# Side-chain changes in a nanobody against a bacterial CRM domain-containing protein

Target, a bacterial CRM domain-containing protein: MKLSGKEKRKLRAAGNRLKPEVWIGKEGISEGVAETIENSFQTKELVKIKLQENCSLDKNEAAQILAQMITAQVVQIIGNTILLYRPLPEQAEEFLRCCGFLFRTYPKIHQTGG

Starting nanobody, numbered sequentially along the chain: QVQLQESGGGLVQAGGSLRLSCAASGSGFYISIMGWYRQAPGKLRELVAAIINGRIAEYADSVKGRFTISRDNAKNTVYLQMNSLKAEDTAVYYCNADVFRGIKLGEYWGQGTQVTVSS

Folding the sequences together gives this model.
């Protein structure tokens, strides 16, 4: 999924006022962390995540794992803080239907020749 | 280890219905995408339907309106309700899942279940 430069600037501005909701520590990106982020995206389009000092994951690696796992886009990485965007479920279906972009680029199809 | 177990395939007359199920066994993992692919003789495997993060369903154009994918959020189980079946739906149907445990573990596939639609 690809946002325009204008869209990203709007989302970063909105994100500046958010406090982190999810913290990733020594255990990394657990199933529980993934479920917490997923639940937040049921009512929000922006979620701010903080990597704690005891987290061994690089912030860029963590951002990429989260984007794949949650089907979200990384909008900003500042310090140990990651801002993720995903349209609300109602709008996500409409967005995917309208544009088709996310679905076409998201499924990792392993083709087996026959 | 995560294993995908499929069920529900079989022989059905054109116009009939079948319901496929795929359960992901195990615990301590997160599945981001789960869905169904199919492969007919002499053809490449193609996407049929997928459900993304347990919520957003996408369909191949050839099955829209006839097939419905759903997921039981508590059980890591995906279902494919196939109605108004046609001869061209004959294929081996494979369950597929993207699985994470801290990092992406990989893409997992079921063994396949045969669906045969007769006239």

All structures and binding outcomes here came from computation, and none was measured.

## Design 1: Asn53 to Gly, Lys104 to His

The nanobody's Asn53, in CDR2, lay against target Glu38 and Ile70 and hydrogen-bonded to Thr71 and the Met69 backbone. Its Lys104, in CDR3, grazed target Gln68. Together, the changes pushed predicted binding downward, so the starting nanobody remained the parent, meaning the best design so far. No reliable pose emerged. Glycine cannot make side-chain hydrogen bonds, a plausible cost, though either change could have been responsible.

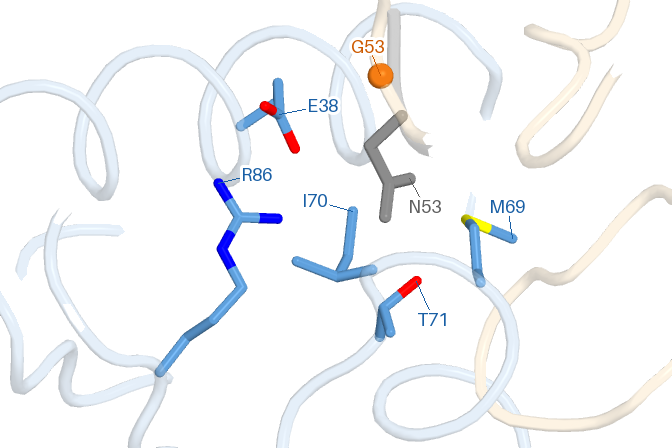
Asn53 to Gly, overlaid on the parent's pose, with the old side chain gray, the new residue orange and target Glu38, Met69, Ile70 and Thr71 blue. These views use one predicted model apiece and draw its polar contacts as dashes; only those that persist from model to model count as bonds in the text.

## Design 2: Tyr30 to Phe

Tyr30, in CDR1, rested on target Ala34, Met69 and Ile70. Compared with the parent, the computed outcome was negative for binding. The model found no dependable pose. Only a hydroxyl was removed, and the parent's contacts did not explain why that mattered.

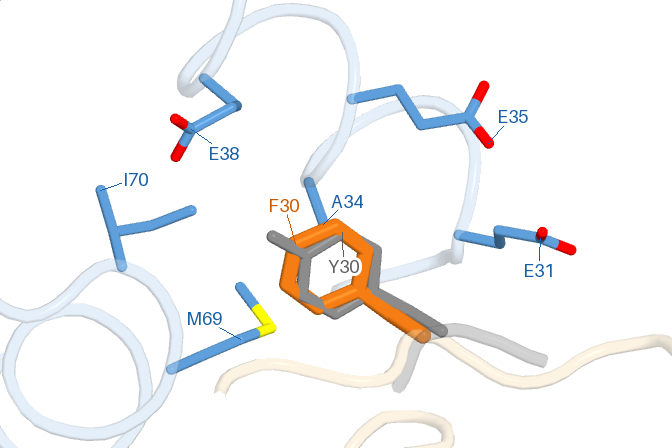
Tyr30 to Phe beside target Ala34, Met69 and Ile70.

## Design 3: Phe29 to Thr, Tyr30 to Lys

In CDR1, Phe29 only brushed target Glu31, while Tyr30 covered target Ala34, Met69 and Ile70. Here the changes lowered predicted binding sharply, and the pose was uncertain. A flexible, charged lysine was probably a poor substitute for a ring on that nonpolar patch, although Thr29 may have contributed.

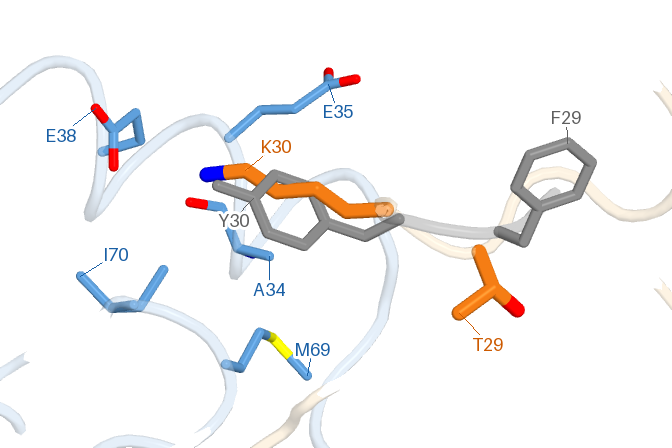
Tyr30 to Lys and Phe29 to Thr, overlaid on the parent's pose near target Ala34, Met69 and Ile70.

## Design 4: Tyr30 to Phe, Lys104 to Asp

Tyr30 sat on target Ala34, Met69 and Ile70, and Lys104 hardly reached target Gln68. The takeaway for this pair was that predicted binding held about steady, and the parent was kept.

In a shifted pose, Phe30 retained the tyrosine's partners and added target Glu35, while Asp104 had no lasting contact. The nanobody's Phe29 gained a backbone hydrogen bond to target Glu31 and its Ile103 met target Ile29, but its Ser32 left target Met69. Gains and losses may have balanced.

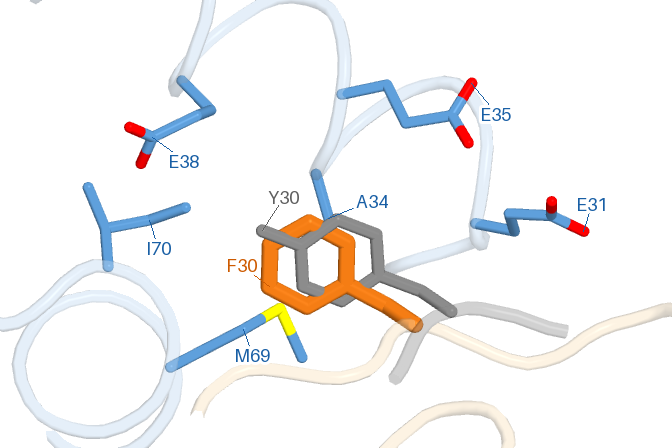
Tyr30 to Phe near target Ala34, Glu35, Met69 and Ile70.

## Design 5: Phe100 to Asp

Phe100, in CDR3, leaned on target Gln68 and Met69. At a glance, aspartate seemed to hurt predicted binding badly. No trustworthy pose was found. A short, charged side chain prefers water and probably could not replace the ring's broad contact with the methionine.

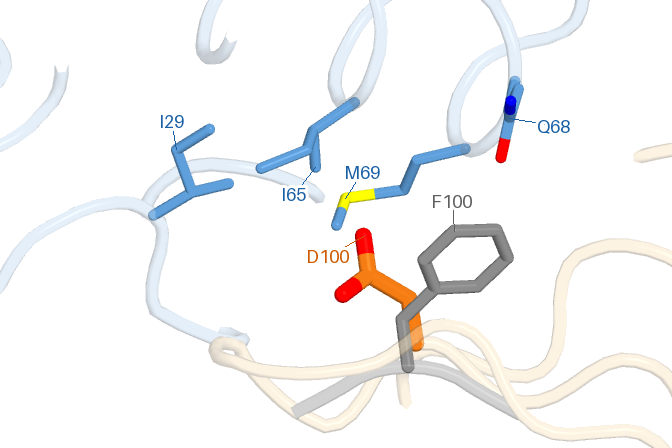
Phe100 to Asp, overlaid on the parent's pose near target Ile65, Gln68 and Met69.

## Design 6: Arg55 to Tyr, Ile56 to Arg

In CDR2, Arg55 touched and hydrogen-bonded to target Gln42, and Ile56 lay on target Leu96. The two changes drove predicted binding far upward, and this design became the parent.

The pose shifted. Tyr55 settled against target Arg86, Pro87, Ala92 and Leu96, with a hydrogen bond to the Pro87 backbone. Arg56 ran along target Ala92, Glu93 and Leu96 and formed a salt bridge with Glu93. The nanobody's Ile103 also reached target Ile29 and Leu57. Both new side chains combined a nonpolar surface with a polar tip, which probably suited this mixed patch, but their separate shares were unknown.

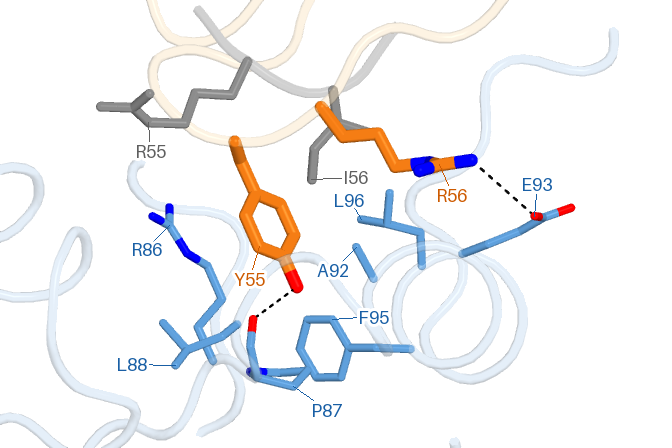
Arg55 to Tyr and Ile56 to Arg among target Arg86, Pro87, Ala92, Glu93 and Leu96.

## Design 7: Tyr55 to Met, Glu58 to Val

Tyr55 occupied the target patch around Pro87, and Glu58, also in CDR2, touched target Leu102. Set against the parent, the pair was computed to be unfavorable for binding.

The pose moved, leaving Met55 without a steady partner, while Val58 met target Glu93 and Leu96. The nanobody's Arg56 lost its packing on target Glu93 and approached the like-charged target Arg86. New CDR2 contacts with target Glu38 apparently did not compensate. Losing the tyrosine's ring and hydroxyl may have loosened the loop.

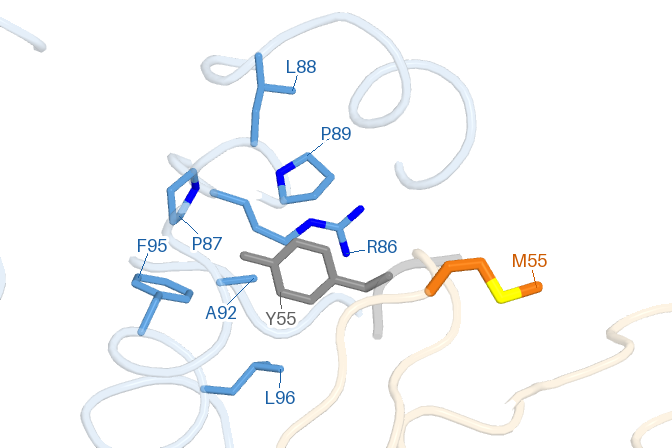
Tyr55 to Met near target Arg86, Pro87, Ala92 and Leu96.

## Design 8: Phe29 to Lys, Arg56 to Lys

Phe29 skimmed target Glu31, and Arg56 lay along target Ala92, Glu93 and Leu96, salt-bridged to Glu93. In this design, modelled binding fell steeply.

Lys29 still only skimmed target Glu31, and Lys56 barely reached target Pro89. The shifted pose brought new hydrogen bonds to target Arg86 and Arg104, but the nanobody's Tyr30 and Ile103 lost some packing. Lysine kept the charge without keeping the salt bridge, suggesting that arginine's reach and flat tip mattered, though Lys29 was not tested separately.

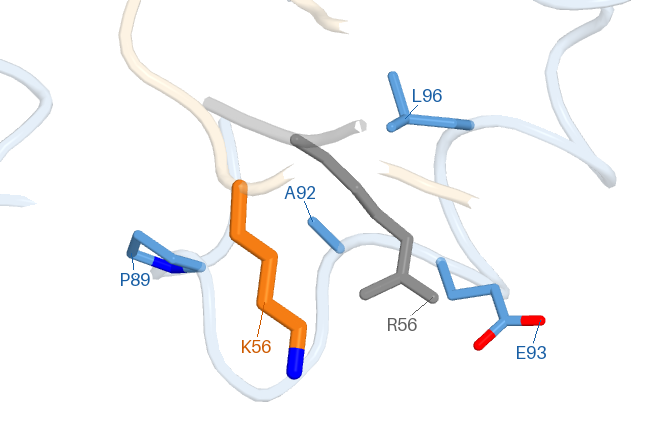
Arg56 to Lys near target Pro89, Ala92, Glu93 and Leu96.

## Design 9: Glu107 to Asp

Glu107, in CDR3, made only glancing contact with target Tyr106. The upshot of shortening it was that predicted binding deteriorated.

Asp107 held no steady contact. The nanobody's Gly102 gained a backbone hydrogen bond with target Ile29, but its Ile103 left target Ile29 and Leu57, and its Tyr30 left target Ile70. The cost was probably indirect, arising from how the loops sat.

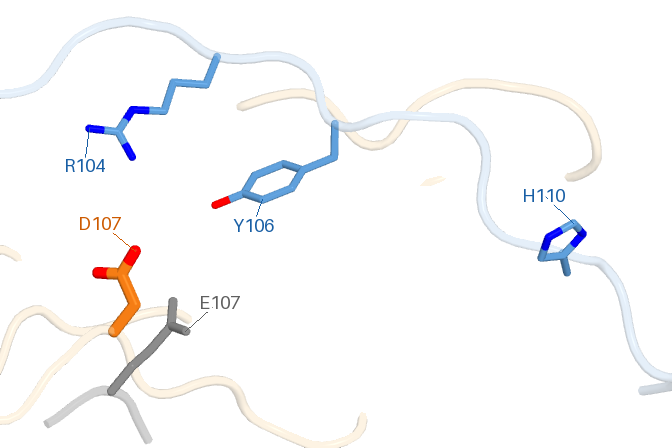
Glu107 to Asp near target Arg104, Tyr106 and His110.

## Design 10: Gly28 to His, Tyr55 to Met

Gly28, in CDR1, scarcely touched target Glu31, while Tyr55 lay on target Arg86, Pro87, Ala92 and Leu96. On a quick look, the pair seemed very harmful to predicted binding, and no convincing pose appeared. Both designs carrying Met55 had now fared worse, consistent with a need for tyrosine, although histidine might also have strained CDR1.

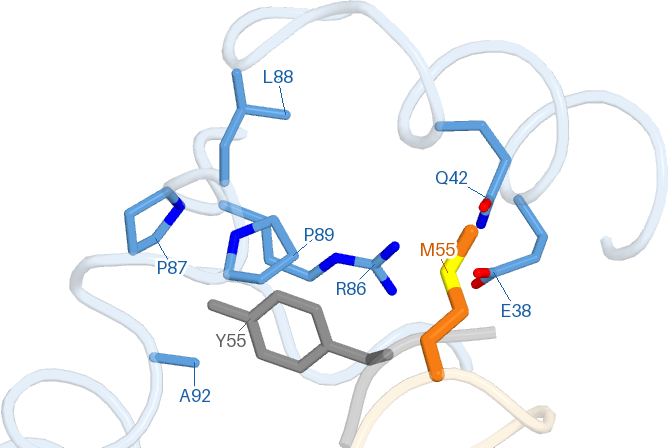
Tyr55 to Met, overlaid on the parent's pose near target Arg86, Pro87 and Ala92.

## Design 11: Asn53 to Lys, Phe100 to Thr

In this parent, Asn53 only grazed target Glu38 and Arg86, and Phe100 rested on target Gln68 and Met69. Put simply, the changes sent predicted binding far downward. The pose was unresolved. Threonine, like aspartate earlier, was probably too small and polar to replace the ring, though Lys53 could have added to the loss.

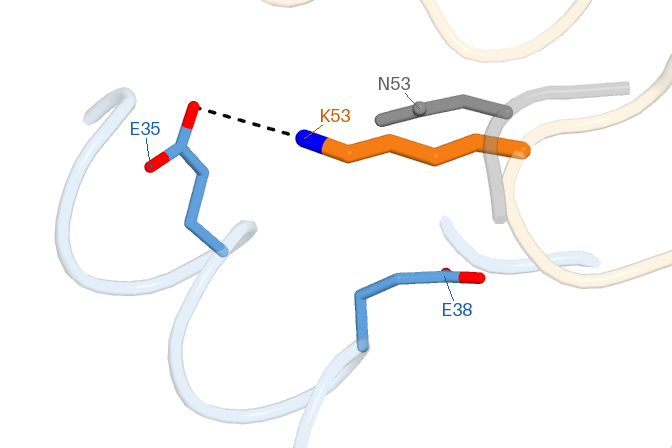
Asn53 to Lys near target Glu35 and Glu38.

## Design 12: Tyr30 to Phe, Asn53 to Gly

Tyr30 spanned target Glu31, Ala34, Glu35, Met69 and Ile70, while Asn53 lightly touched target Glu38 and Arg86. Relative to the parent, the computed outcome was strongly negative for binding, with no reliable pose. Asn53's faint contacts did not explain so large a drop. Glycine may have made CDR2 too flexible, but Phe30 alone had also done poorly in an earlier parent.

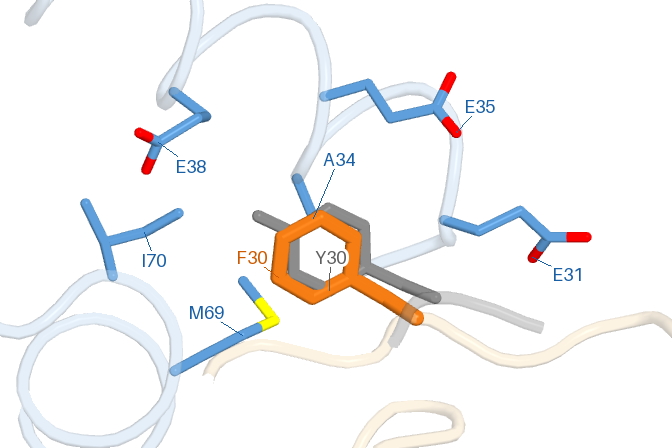
Tyr30 to Phe beside target Glu31, Ala34, Glu35, Met69 and Ile70.

## Design 13: Tyr30 to Phe, Gly54 to Asn

Tyr30 covered the target patch from Glu31 to Ile70 described above, and the backbone of Gly54, in CDR2, hydrogen-bonded to target Gln42. Here the pair raised predicted binding, and both changes passed into the new parent.

Phe30 kept the same partners. Asn54 lay against target Glu38 and made backbone hydrogen bonds to Glu38 and Gln42. The nanobody's Asn53 also packed and hydrogen-bonded with target Glu38, and its Tyr55 reached target Phe95. The new contacts clustered in CDR2, pointing toward Asn54, but no design tested that change alone.

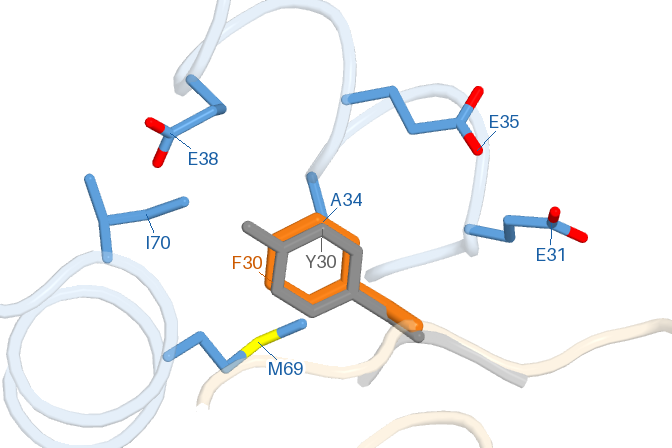
Tyr30 to Phe against target Glu31, Ala34, Glu35, Met69 and Ile70.

## Design 14: Gly28 to Ser, Asn54 to Gly

Gly28 brushed target Glu31, and Asn54 engaged target Glu38 and Gln42. The bottom line was that predicted binding deteriorated greatly.

Ser28 still only brushed target Glu31, and Gly54 barely met target Gln42. The nanobody's Ile52 gained target Leu96, but its Tyr55 lost target Phe95. This fitted the idea that Asn54 steadied CDR2, although position 28 may also have needed glycine's freedom to bend.

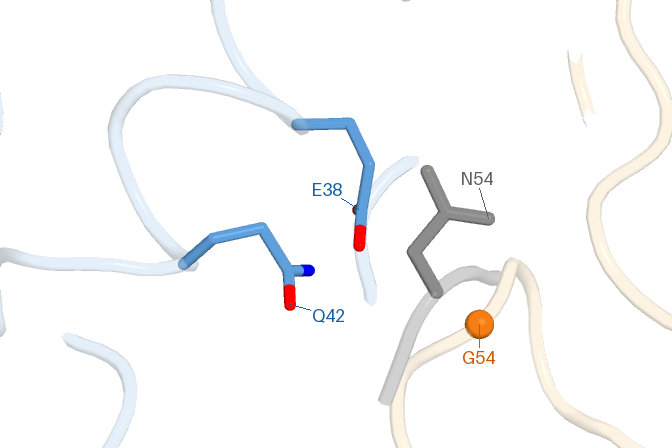
Asn54 to Gly beside target Glu38 and Gln42.

## Design 15: Phe30 to Ile, Asn54 to Lys

Phe30 rested on target Glu31, Ala34, Glu35, Met69 and Ile70, and Asn54 bonded through its backbone to target Glu38 and Gln42. In brief, the pair appeared to damage predicted binding severely. The model could not place the nanobody with confidence. Branched isoleucine may have covered less than the flat ring, and lysine may have fitted poorly despite the nearby glutamate.

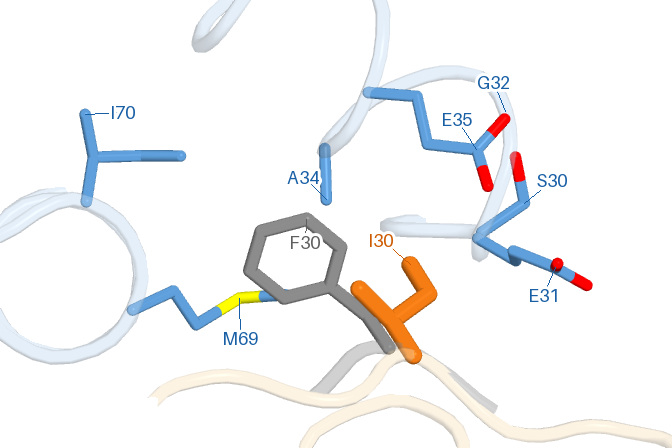
Phe30 to Ile, overlaid on the parent's pose near target Ala34, Met69 and Ile70.

## Design 16: Phe30 to Gly

Phe30 linked the target helix bearing Ala34 with the one bearing Met69 and Ile70. Removing its side chain pushed predicted binding a long way down and left no dependable pose. As a lone change, this was the clearest sign that the ring mattered, probably by shielding that nonpolar surface from water.

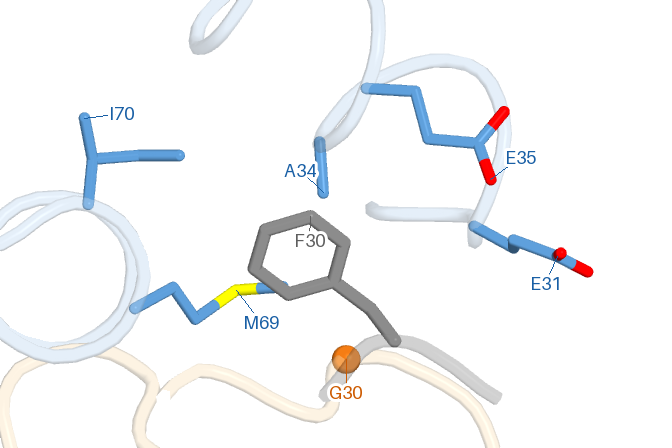
Phe30 to Gly, overlaid on the parent's pose near target Ala34, Met69 and Ile70.

## Design 17: Phe100 to Trp

Phe100 lay on target Ile65, Gln68 and Met69. Against the parent, the computed outcome was positive for binding, and this design became the parent.

Trp100 kept the same partners, and the nanobody's Glu58 gained contact with target Phe103. The larger ring probably covered the helix more fully, in keeping with the poor showing of designs with small, polar residues here.

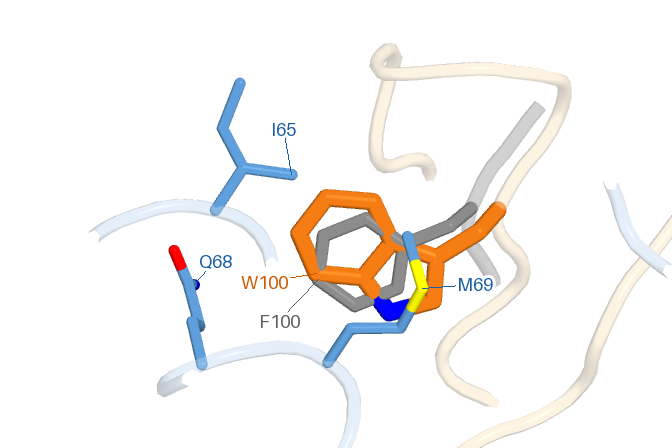
Phe100 to Trp against target Ile65, Gln68 and Met69.

## Design 18: Leu105 to Val

Leu105, in CDR3, barely reached target Gln68. Here valine lowered predicted binding, and the change was dropped.

Val105 had no stable contact, and the nanobody's Ile103 came away from target Ile29, Leu57 and Ile65. Its Ser32 gained target Met69, and its Gly102 a backbone hydrogen bond with target Ile29, apparently without making up the loss. Leucine may have supported the loop shape that positioned Ile103.

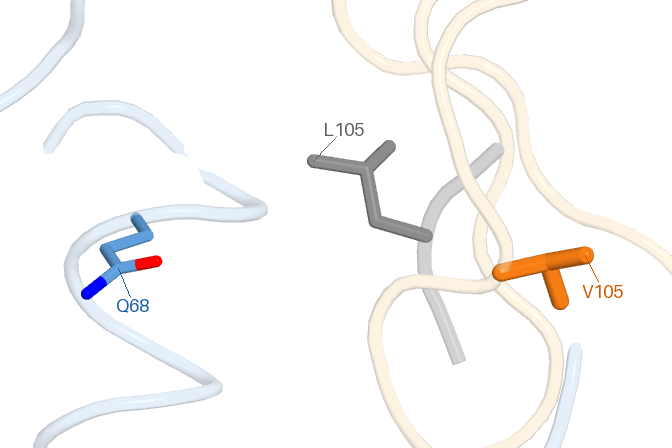
Leu105 to Val near target Gln68.

## What the predictions favor for this target

Design 17 was the best overall, with a confidently modelled interface and far better predicted binding than the start. It carried Tyr30 to Phe, Gly54 to Asn, Arg55 to Tyr, Ile56 to Arg and Phe100 to Trp.

Final sequence: QVQLQESGGGLVQAGGSLRLSCAASGSGFFISIMGWYRQAPGKLRELVAAIINNYRAEYADSVKGRFTISRDNAKNTVYLQMNSLKAEDTAVYYCNADVWRGIKLGEYWGQGTQVTVSS

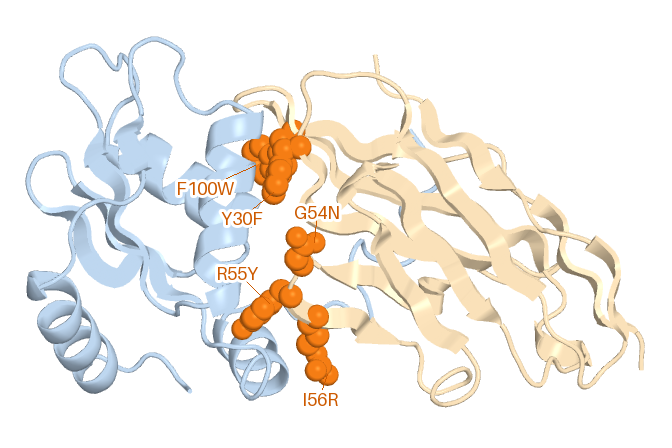
The whole final complex, with the target pale blue, the nanobody pale orange and side chains that differ from the start as orange spheres.

The predictions favored aromatic rings on both sides of target Met69: phenylalanine or tyrosine at nanobody position 30, depending on the accompanying changes, and tryptophan at 100. The nanobody's Ile103 added nonpolar contact with target Ile29, Leu57 and Ile65.

In CDR2, they favored asparagines at 53 and 54, hydrogen-bonding around target Glu38, Gln42 and Thr71. Tyrosine at 55 suited the target's Pro87 patch, and arginine at 56 paired with target Glu93. Evidence for these four positions came from paired changes.

The predictions argued against trading the rings for small or charged residues, putting glycine or lysine at 53 or 54, or using methionine at 55 or lysine at 56. They also disfavored shortening the nanobody's Leu105 or Glu107, which hardly touched the target but seemed to keep Ile103 in place.